The target was an acyl-CoA dehydrogenase from Pseudomonadota.

Target sequence: MLGEPGQAFDALRYQQGRAIAAQCAEAVGAMEATCELTLEYLKTRKQFGVAIGSFQVLQHRMVDMRAELDQASSMAILAACVADQPDSAERSRALAAAKYIVTRAGRFIAEQCIQLHGGIGLTDEYLGSHYAKHLVMISHQFGDDDHHLEAFVRLMDAA

Starting minibinder: SIREAFIEMLKSEKRFYEDILELAEDSDNDDEEFLDKLDRKIDELDAAIKPSKDEGSDFRSNFKSYHFKSAKEIFARL

Predicted structure:
Amino acid sequence: MLGEPGQAFDALRYQQGRAIAAQCAEAVGAMEATCELTLEYLKTRKQFGVAIGSFQVLQHRMVDMRAELDQASSMAILAACVADQPDSAERSRALAAAKYIVTRAGRFIAEQCIQLHGGIGLTDEYLGSHYAKHLVMISHQFGDDDHHLEAFVRLMDAA
Amino acid sequence: SIREAFIEMLKSEKRFYEDILELAEDSDNDDEEFLDKLDRKIDELDAAIKPSKDEGSDFRSNFKSYHFKSAKEIFARL
Repeated sequence: MLGEPGQAFDALRYQQGRAIAAQCAEAVGAMEATCELTLEYLKTRKQFGVAIGSFQVLQHRMVDMRAELDQASSMAILAACVADQPDSAERSRALAAAKYIVTRAGRFIAEQCIQLHGGIGLTDEYLGSHYAKHLVMISHQFGDDDHHLEAFVRLMDAA
Repeated sequence: SIREAFIEMLKSEKRFYEDILELAEDSDNDDEEFLDKLDRKIDELDAAIKPSKDEGSDFRSNFKSYHFKSAKEIFARL
């Protein structure tokens, strides 16, 4: 019963854990789309007569971005697995770890995307405002606004 | 299903690393350590995607083997 304070609080805590897992999954989806768009940009954007994906430093950067996405994906799956379990200290630690790692990965991927465009220039076709908005949403869902993400969105709107 | 979603995730991951490896090979990237890392990662993903020849192997066992190592590494950083 929901008539007792402890039972109502337990039900709320259970639902909050499920919300965290869903937010992690949404954030990972946005990160995956961002990584795929960035990789396609490397294959098609040319500088000095060659696709910029030919530059070793950008190949390394894409691997670093994918590694962060892979870690976030693993934590999102872990969060989904534990979200349906009864409340426990282990469940709480797993959800907190997932929230932290997914947030950090989203920030890193967004920052790398911004740096890539800052060195080459921005186009509306490449970044599509909806992916930038998803990354900003990740920041809002897990804490304080990321001023870098907001500045990136403003740059896209100004163009 | 969850099993199908997990396999598709691994396939997407593998294609991504394969695309980077192709970029590196087409550009004559001579960083042998980087190329070896990509090859090993692709091999790991191939192993995780391939249906187990072992009776009793299942999604949860494959998921724990692949993701549990990664989760431990992440928790060590926290």

Every structure and binding effect described here was computed, not measured.

## Mutant 1

The starting binder served as the template (the best design so far) for p.Ile2Asn + p.Arg15Lys + p.His67Phe. Ile2 and Arg15 in helix 1 had no steady partners, while His67 in helix 3 hydrogen-bonded to target Ser74 and touched target Ile77.

The set was predicted to be tolerated, without gain, and was not kept. Phe67 rested on target Ser74, and Lys15 sat near the like-charged target Lys43. The lost hydrogen bond appeared dispensable.

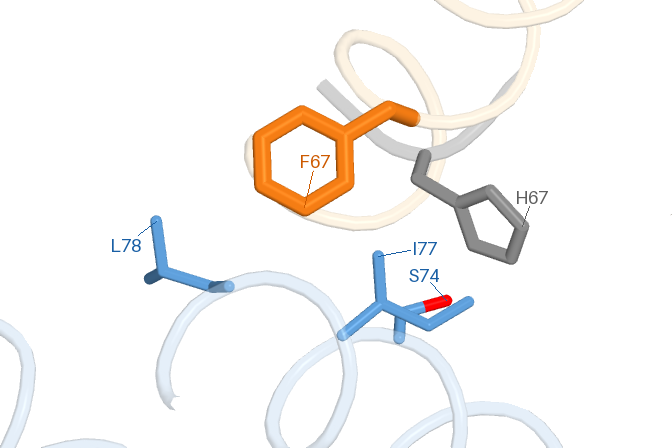
Binder p.His67Phe (old side chain gray, new orange) beside target Ser74, Ile77 and Leu78 (blue). In every panel, a dashed line is a polar contact in that particular model; a bond that most other predictions lack is treated as absent in the text.

## Mutant 2

In p.Phe16Trp + p.Ser27Asn + p.Ile74Asn, helix 1 lost Phe16, which lay against target Cys35, Leu39, Met62 and Arg66, and Ser27, which hydrogen-bonded to the target's Ser54 backbone and Gln59. Ile74 in helix 3 had touched target Gln71, Met75 and Ile101.

This was expected to hurt severely. Trp16 kept the old contacts and Asn74 bonded to target Gln71 and Arg104, but Asn27 lost both hydrogen bonds. That loss, the larger ring or reduced nonpolar packing could each have contributed.

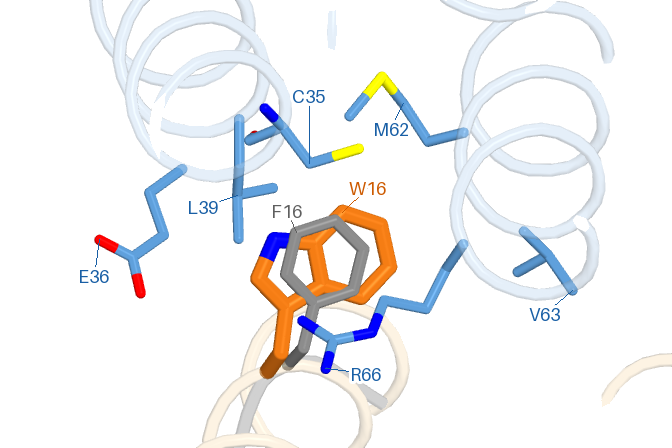
Binder p.Phe16Trp among target Cys35, Glu36, Leu39, Met62 and Arg66.

## Mutant 3

Next came p.Tyr17Phe + p.Asp30Glu + p.Phe75His. Tyr17 in helix 1 leaned on target Arg66 and hydrogen-bonded to target Asp70. Loop residue Asp30 grazed target Gln56, and Phe75 in helix 3 covered target Met75, Leu78 and Ala97.

The mutant was predicted to be damaging. Phe17 lacked the bonding hydroxyl, and the more polar His75 lost steady contact with the hydrophobic patch. Either could explain the result.

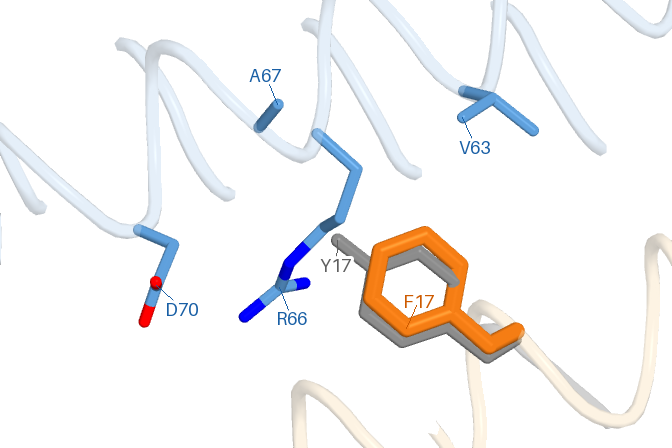
Binder p.Tyr17Phe near target Val63, Arg66 and Asp70.

## Mutant 4

Before p.Asp19Glu + p.His67Phe + p.Ile74Arg + p.Leu78Gln, Asp19 in helix 1 formed a salt bridge with target Lys43. His67 and Ile74 held helix 3 against target Ser74 and Met75, among others, and the binder's terminal Leu78 touched target Tyr100.

The substitutions were expected neither to help nor to hurt. Glu19 preserved the bridge, Gln78 disengaged, and Arg74 paired with target Glu68, perhaps offsetting the lost packing.

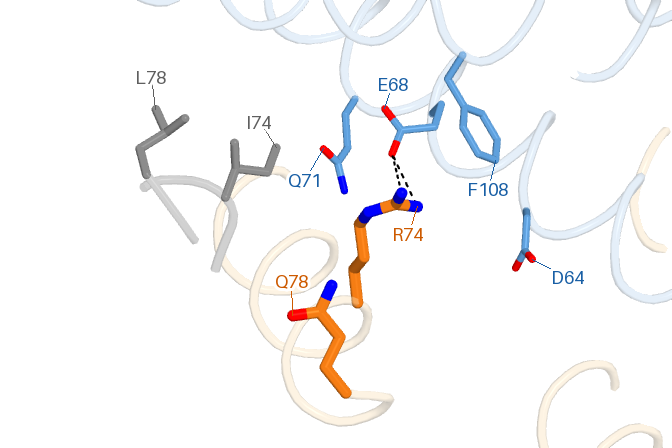
Binder p.Ile74Arg + p.Leu78Gln near target Glu68 and Gln71, with the template overlaid on the new pose.

## Mutant 5

The set p.Leu23Arg + p.Ala24Tyr + p.His67Asn + p.Ile74Leu altered two helices. In helix 1, Leu23 lay against target Lys43 and Gly53, and Ala24 brushed target Gln59. In helix 3, His67 met target Ser74 and Ile74 reached target Ile101.

It was predicted to be severely damaging, and no reliable binding mode emerged. Placing arginine beside a target lysine, or a bulky ring where alanine had been, may have been responsible.

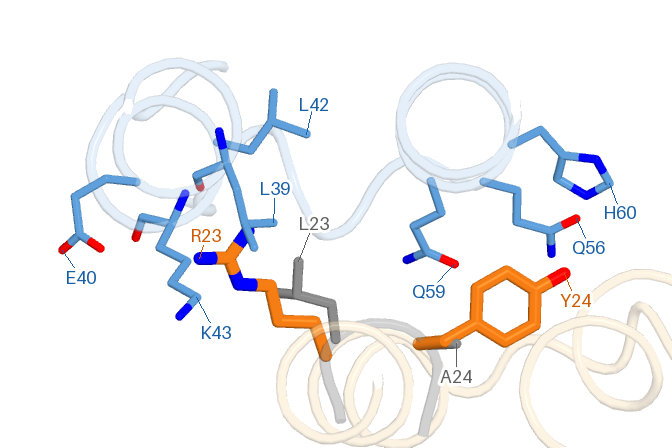
Binder p.Leu23Arg + p.Ala24Tyr laid onto the template's pose, near target Lys43 and Gln59.

## Mutant 6

With p.Phe34Ile + p.His67Leu + p.Ile74Met, helix 2 gave up Phe34, which spanned target Gln59, His60 and Val63. His67 and Ile74 had faced the target stretch from Gln71 to Ile77.

The combination was expected to hurt. Ile34 no longer reached target Val63, and binder Ser27 lost its hydrogen bonds, although Leu67 gained nonpolar contacts. The broad ring may have helped seat this end of the binder.

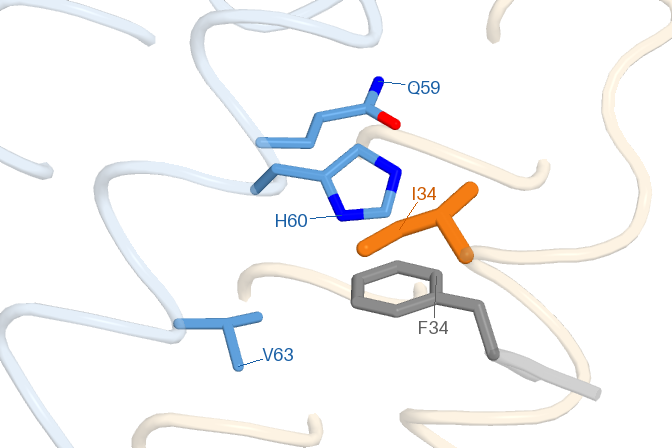
Binder p.Phe34Ile against target Gln59, His60 and Val63.

## Mutant 7

This mutant carried p.Glu13Gln + p.Phe63Ile + p.Ile74His. Glu13 in helix 1 touched target Arg66 and the like-charged target Asp70. In helix 3, Phe63 met target Ile77, and Ile74 met target Gln71, Met75 and Ile101.

Together they were predicted to be tolerated. Gln13 removed the charge conflict, Ile63 touched target Ile77 and Leu78, and His74 hydrogen-bonded to target Gln71. The new contacts apparently matched the old.

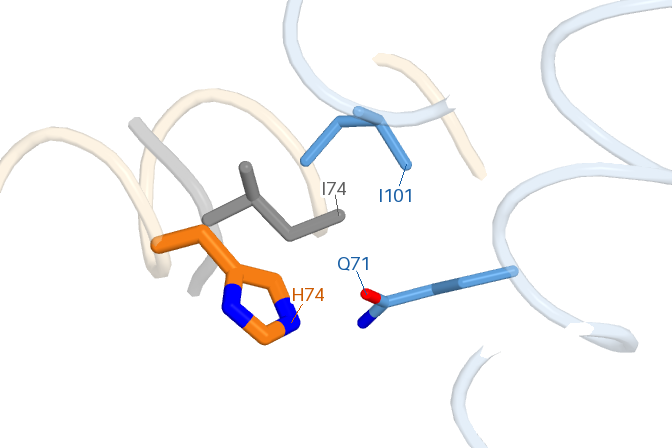
Binder p.Ile74His beside target Gln71 and Ile101, with the template overlaid on the new pose.

## Mutant 8

In p.Phe16Leu + p.Ile20Val + p.Asp30Glu + p.Ile74Met, the helix 1 neighbours Phe16 and Ile20 had shared target Met62. Asp30 had skimmed target Gln56, and Ile74 had reached target Met75 and Ile101.

The predicted effect was damaging. Leu16 lost target Cys35, Val20 kept its partners, and Met74 left target Met75 and Ile101 for target Arg104. Smaller side chains plausibly covered the nonpolar surface under helix 1 less fully.

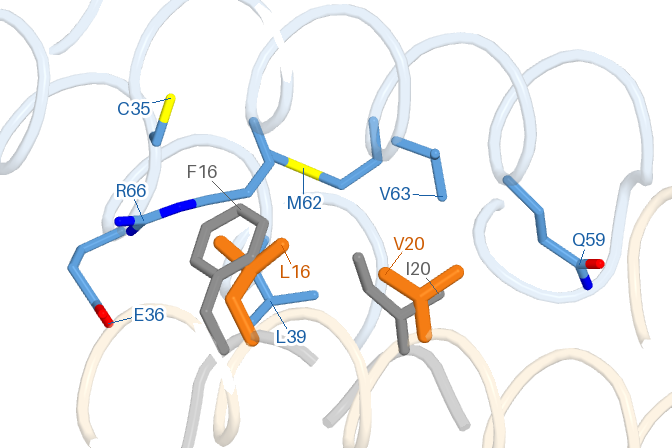
Binder p.Phe16Leu + p.Ile20Val over target Cys35, Leu39, Met62 and Val63.

## Mutant 9

The substitutions p.Tyr17Arg + p.His67Phe + p.Arg77Asn replaced the hydrogen-bond partners of target Asp70 and Ser74, plus Arg77, a helix 3 residue without steady contacts.

They were expected to hurt greatly, and the binder could not be placed with confidence. Since Phe67 had been tolerated earlier, suspicion fell on Arg17, which would put a positive charge beside target Arg66.

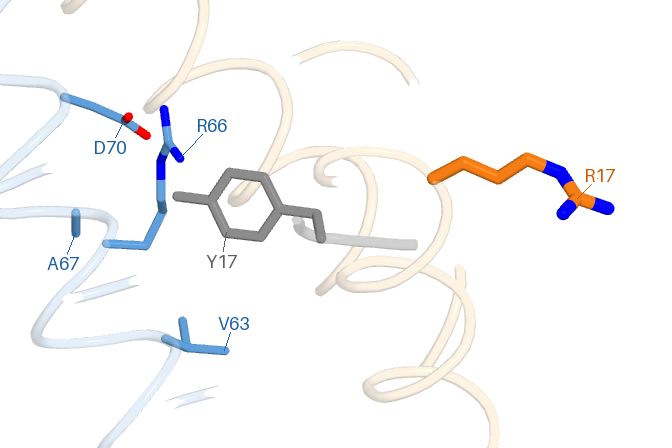
Binder p.Tyr17Arg laid onto the template's pose, near target Arg66 and Asp70.

## Mutant 10

The template, still the starting binder, received p.Ser12Arg + p.Arg60Glu + p.Phe63Ile + p.Phe75Leu. Ser12 in helix 1 hydrogen-bonded to target Glu32. In helix 3, Arg60 had no steady partner, Phe63 touched target Ile77, and Phe75 covered target Met75, Leu78 and Ala97.

This mutant was predicted to be advantageous and became the template. Arg12 formed a salt bridge with target Glu32, Leu75 kept only target Met75, and Glu60 and Ile63 made no lasting contact. The charge pair was a plausible source of the gain, but was not tested alone.

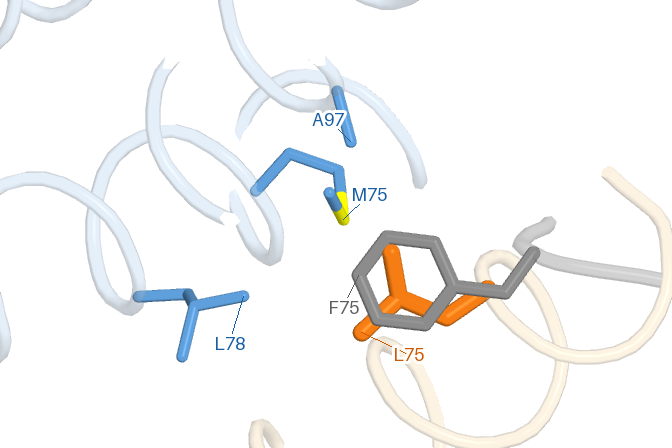
Binder p.Phe75Leu near target Met75, Leu78 and Ala97.

## Mutant 11

On the new template, p.Asp19Pro + p.Leu23Met + p.Lys41Arg + p.Ile74Phe replaced both partners of target Lys43. Lys41 in helix 2 had grazed target Asp70, and Ile74 had touched target Gln71, Met75 and Ile101.

The changes were expected to hurt. Pro19 lost the salt bridge, binder Tyr17 lost its hydrogen bond, and Phe74 shifted toward target Tyr100 and Arg104. Proline lacks a backbone amide hydrogen and may have distorted helix 1.

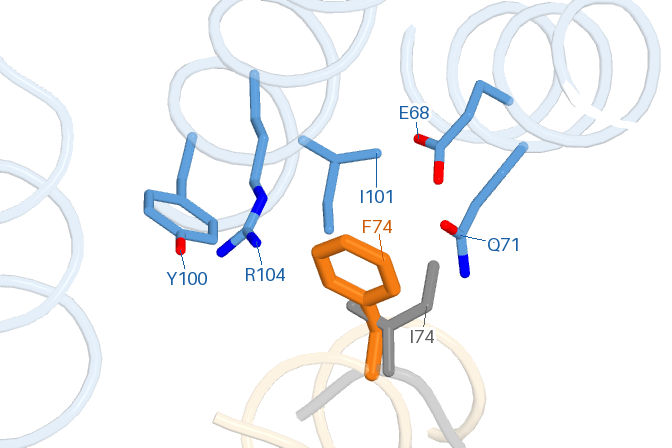
Binder p.Ile74Phe near target Tyr100, Ile101 and Arg104, with the template overlaid on the new pose.

## Mutant 12

Before p.Arg12Tyr + p.His67Leu + p.Ala71Tyr, Arg12 paired with target Glu32, His67 bonded to target Ser74, and Ala71 in helix 3 sat against target Leu78.

A damaging effect was predicted. Tyr12 made only glancing contact. Tyr71 reached target Met75, while binder Leu75 lost that partner and binder Leu78 lost target Ala97. Crowding by the new ring, or the missing salt bridge, could account for this.

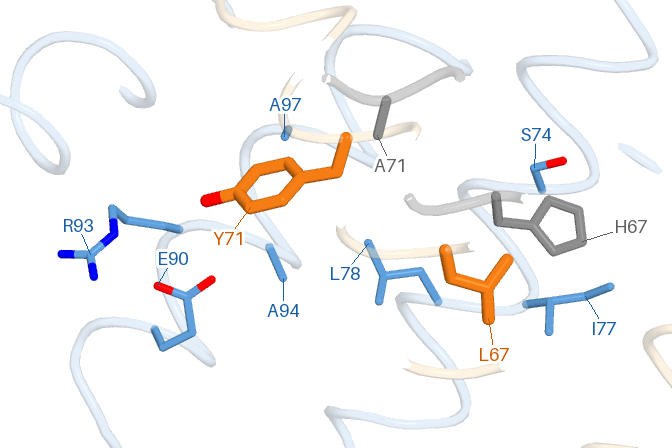
Binder p.His67Leu + p.Ala71Tyr near target Ser74, Ile77 and Leu78, with the template overlaid on the new pose.

## Mutant 13

The set p.Glu13Phe + p.Leu23Asp + p.Ala71Asn replaced Glu13 (on target Arg66 and Asp70), Leu23 (on target Lys43 and Gly53) and Ala71 (on target Leu78).

It was predicted to be highly damaging. With no trustworthy complex, the cause stayed uncertain, but polar groups are costly to bury, and Asp23 and Asn71 both replaced nonpolar contacts.

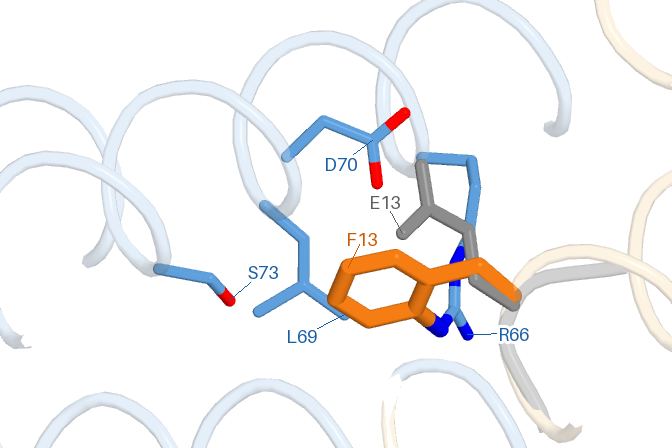
Binder p.Glu13Phe near target Arg66, Leu69, Asp70 and Ser73.

## Mutant 14

All of p.His67Phe + p.Phe68Arg + p.Glu73Ile fell in helix 3. His67 met target Ser74 and Ile77, Phe68 lay on target Leu78 and Cys81, and Glu73 had no steady partner.

The mutant was predicted to be tolerated and left the template unchanged. Phe67 kept both neighbours without the hydrogen bond, while Arg68 and Ile73 stayed unengaged. The Phe68 contacts therefore seemed inessential.

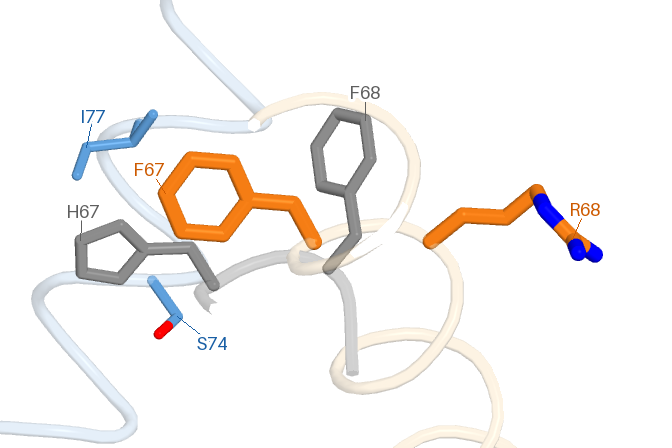
Binder p.His67Phe + p.Phe68Arg near target Ser74 and Ile77, with the template overlaid on the new pose.

## Mutant 15

Here the substitutions were p.Asp19Lys + p.Asn29His + p.Lys37Arg. Asp19 paired with target Lys43, loop residue Asn29 touched target Gln56 and bonded to target Gln59, and Lys37 in helix 2 skimmed target Val63.

Neither help nor harm was expected. Lys19 switched its salt bridge to target Glu36, His29 preserved the loop's contacts, and Arg37 paired with target Asp64. The charge reversal was probably absorbed because the target offered both charges nearby.

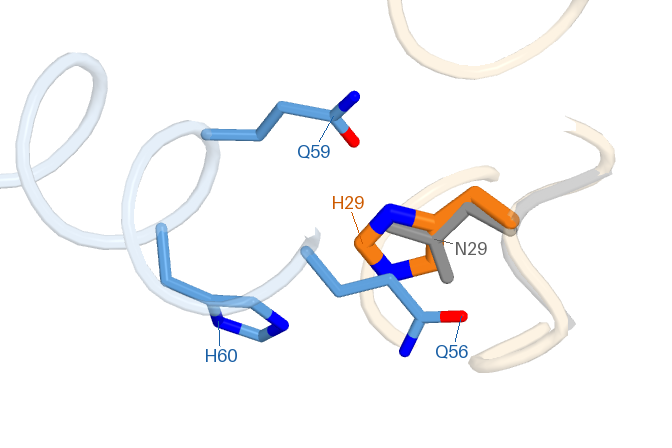
Binder p.Asn29His beside target Gln56, Gln59 and His60.

## Mutant 16

In p.Ala5Val + p.His67Phe + p.Ser70Thr, Ala5 in helix 1 had lacked steady contacts, whereas His67 and Ser70 in helix 3 had both hydrogen-bonded to target Ser74.

The trio was expected to help and was carried forward as the template. Phe67 settled against target Ile77 and Thr70 against target Ser74, while Val5 remained unengaged. Packing may have suited this surface better than hydrogen bonding, although Phe67 had brought no gain in earlier combinations.

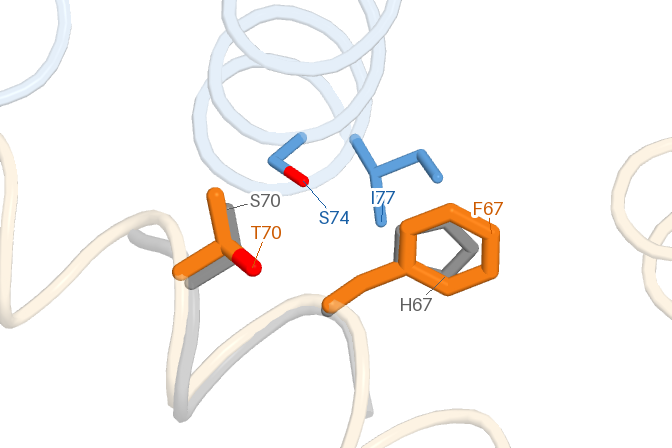
Binder p.His67Phe + p.Ser70Thr against target Ser74 and Ile77.

## Mutant 17

This template received p.Arg12Gln + p.Asp19Gly + p.Leu38Tyr + p.Phe68Tyr. Arg12 now only grazed target Glu32, Asp19 met target Leu39 and Lys43, Leu38 in helix 2 brushed target Val63, and Phe68 covered target Leu78 and Cys81.

The mutant was predicted to be damaging. Gln12 and Tyr38 made firmer contact, but Gly19 and Tyr68 nearly lost theirs. Glycine removed the salt bridge and may also have loosened helix 1.

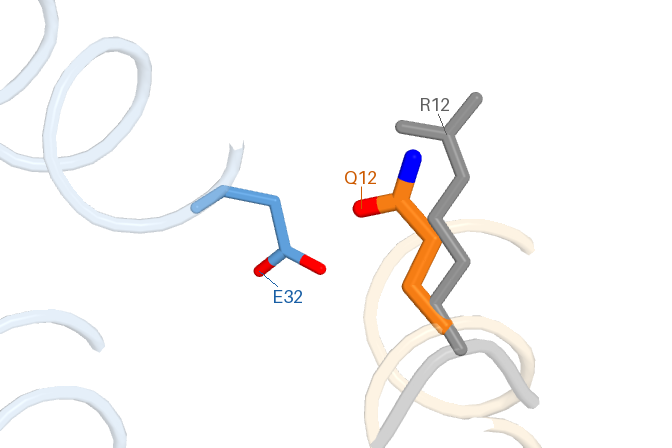
Binder p.Arg12Gln beside target Glu32.

## Mutant 18

Before p.Glu13Asn + p.Ala24Met + p.Thr70Met + p.Leu78Met, Glu13 touched target Arg66 and Asp70, Ala24 grazed target Gln59, and Thr70 met target Ser74. Binder Leu78 lay among target Ala97, Tyr100, Ile101 and Phe152.

These were predicted to be tolerated and were not kept. Asn13 hydrogen-bonded to both its neighbours, Met70 spread to target Asp70 and Gln71, and Met78 kept most partners. Lost hydrogen bonds from binder Asp30 and Asp31 may have cancelled any gain.

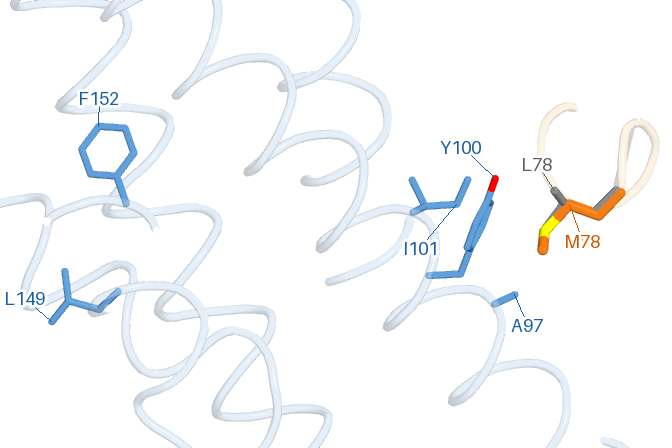
Binder p.Leu78Met among target Ala97, Tyr100, Ile101 and Phe152.

## Mutant 19

The set p.Phe34Tyr + p.Phe67Trp + p.Arg77Val + p.Leu78Tyr replaced Phe34 (on target Gln59, His60 and Val63), Phe67 (on target Ile77), Arg77 (skimming target Gln71) and Leu78 (in the patch around target Tyr100).

It was expected to hurt badly. Tyr78 left that patch, Tyr34 bonded to target Gln59 but lost target Val63, and helix 1 shed contacts with target Cys35 and Gln59. The larger side chains may have shifted the whole binder.

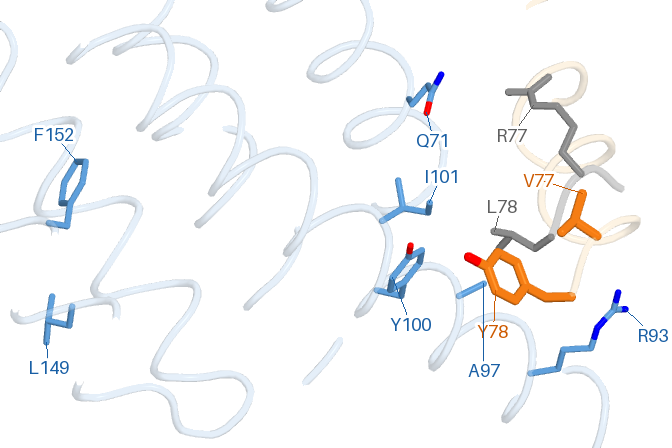
Binder p.Arg77Val + p.Leu78Tyr near target Gln71, Arg93, Tyr100 and Phe152.

## What the predictions favored

Mutant 16 was the best design overall, with a confidently modelled interface. It differed from the start by p.Ala5Val + p.Ser12Arg + p.Arg60Glu + p.Phe63Ile + p.His67Phe + p.Ser70Thr + p.Phe75Leu.

Final sequence: SIREVFIEMLKREKRFYEDILELAEDSDNDDEEFLDKLDRKIDELDAAIKPSKDEGSDFESNIKSYFFKTAKEILARL

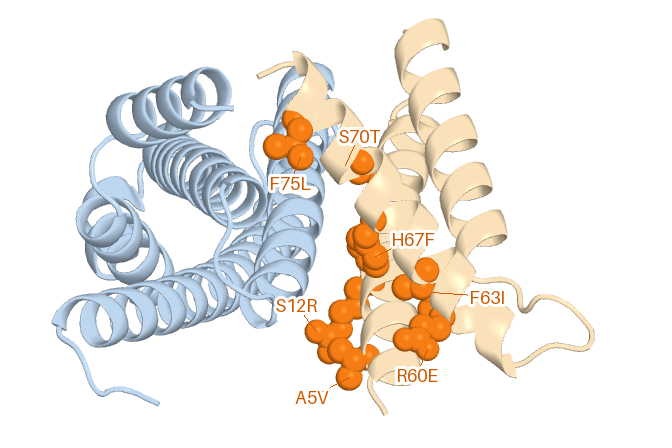
The final complex, with the target pale blue, the binder pale orange and side chains differing from the start as orange spheres.

Substitutions always came in groups, so preferences at single positions remained inferences. The predictions favored a nonpolar core of binder Phe16, Ile20, Leu23 and Phe34 over the surface around target Leu39, Met62 and Val63. Hydrogen bonds bordered it, from binder Tyr17 to target Asp70 and from binder Ser27 and the following loop to target Ser54, Gln56, Gln59 and His60.

Along helix 3 and the tail, they favored packing by binder Phe67, Thr70, a small Ala71 and aliphatic residues at 74, 75 and 78, although arginine or histidine at 74 was tolerated. Binder position 19 accepted either charge with a salt-bridge partner, and position 13 accepted neutral amides.

The predictions disfavored mutants that put proline or glycine at binder position 19, resized the rings at 16 or 34, replaced Tyr17, charged position 23, or introduced tyrosine at 71 or 78.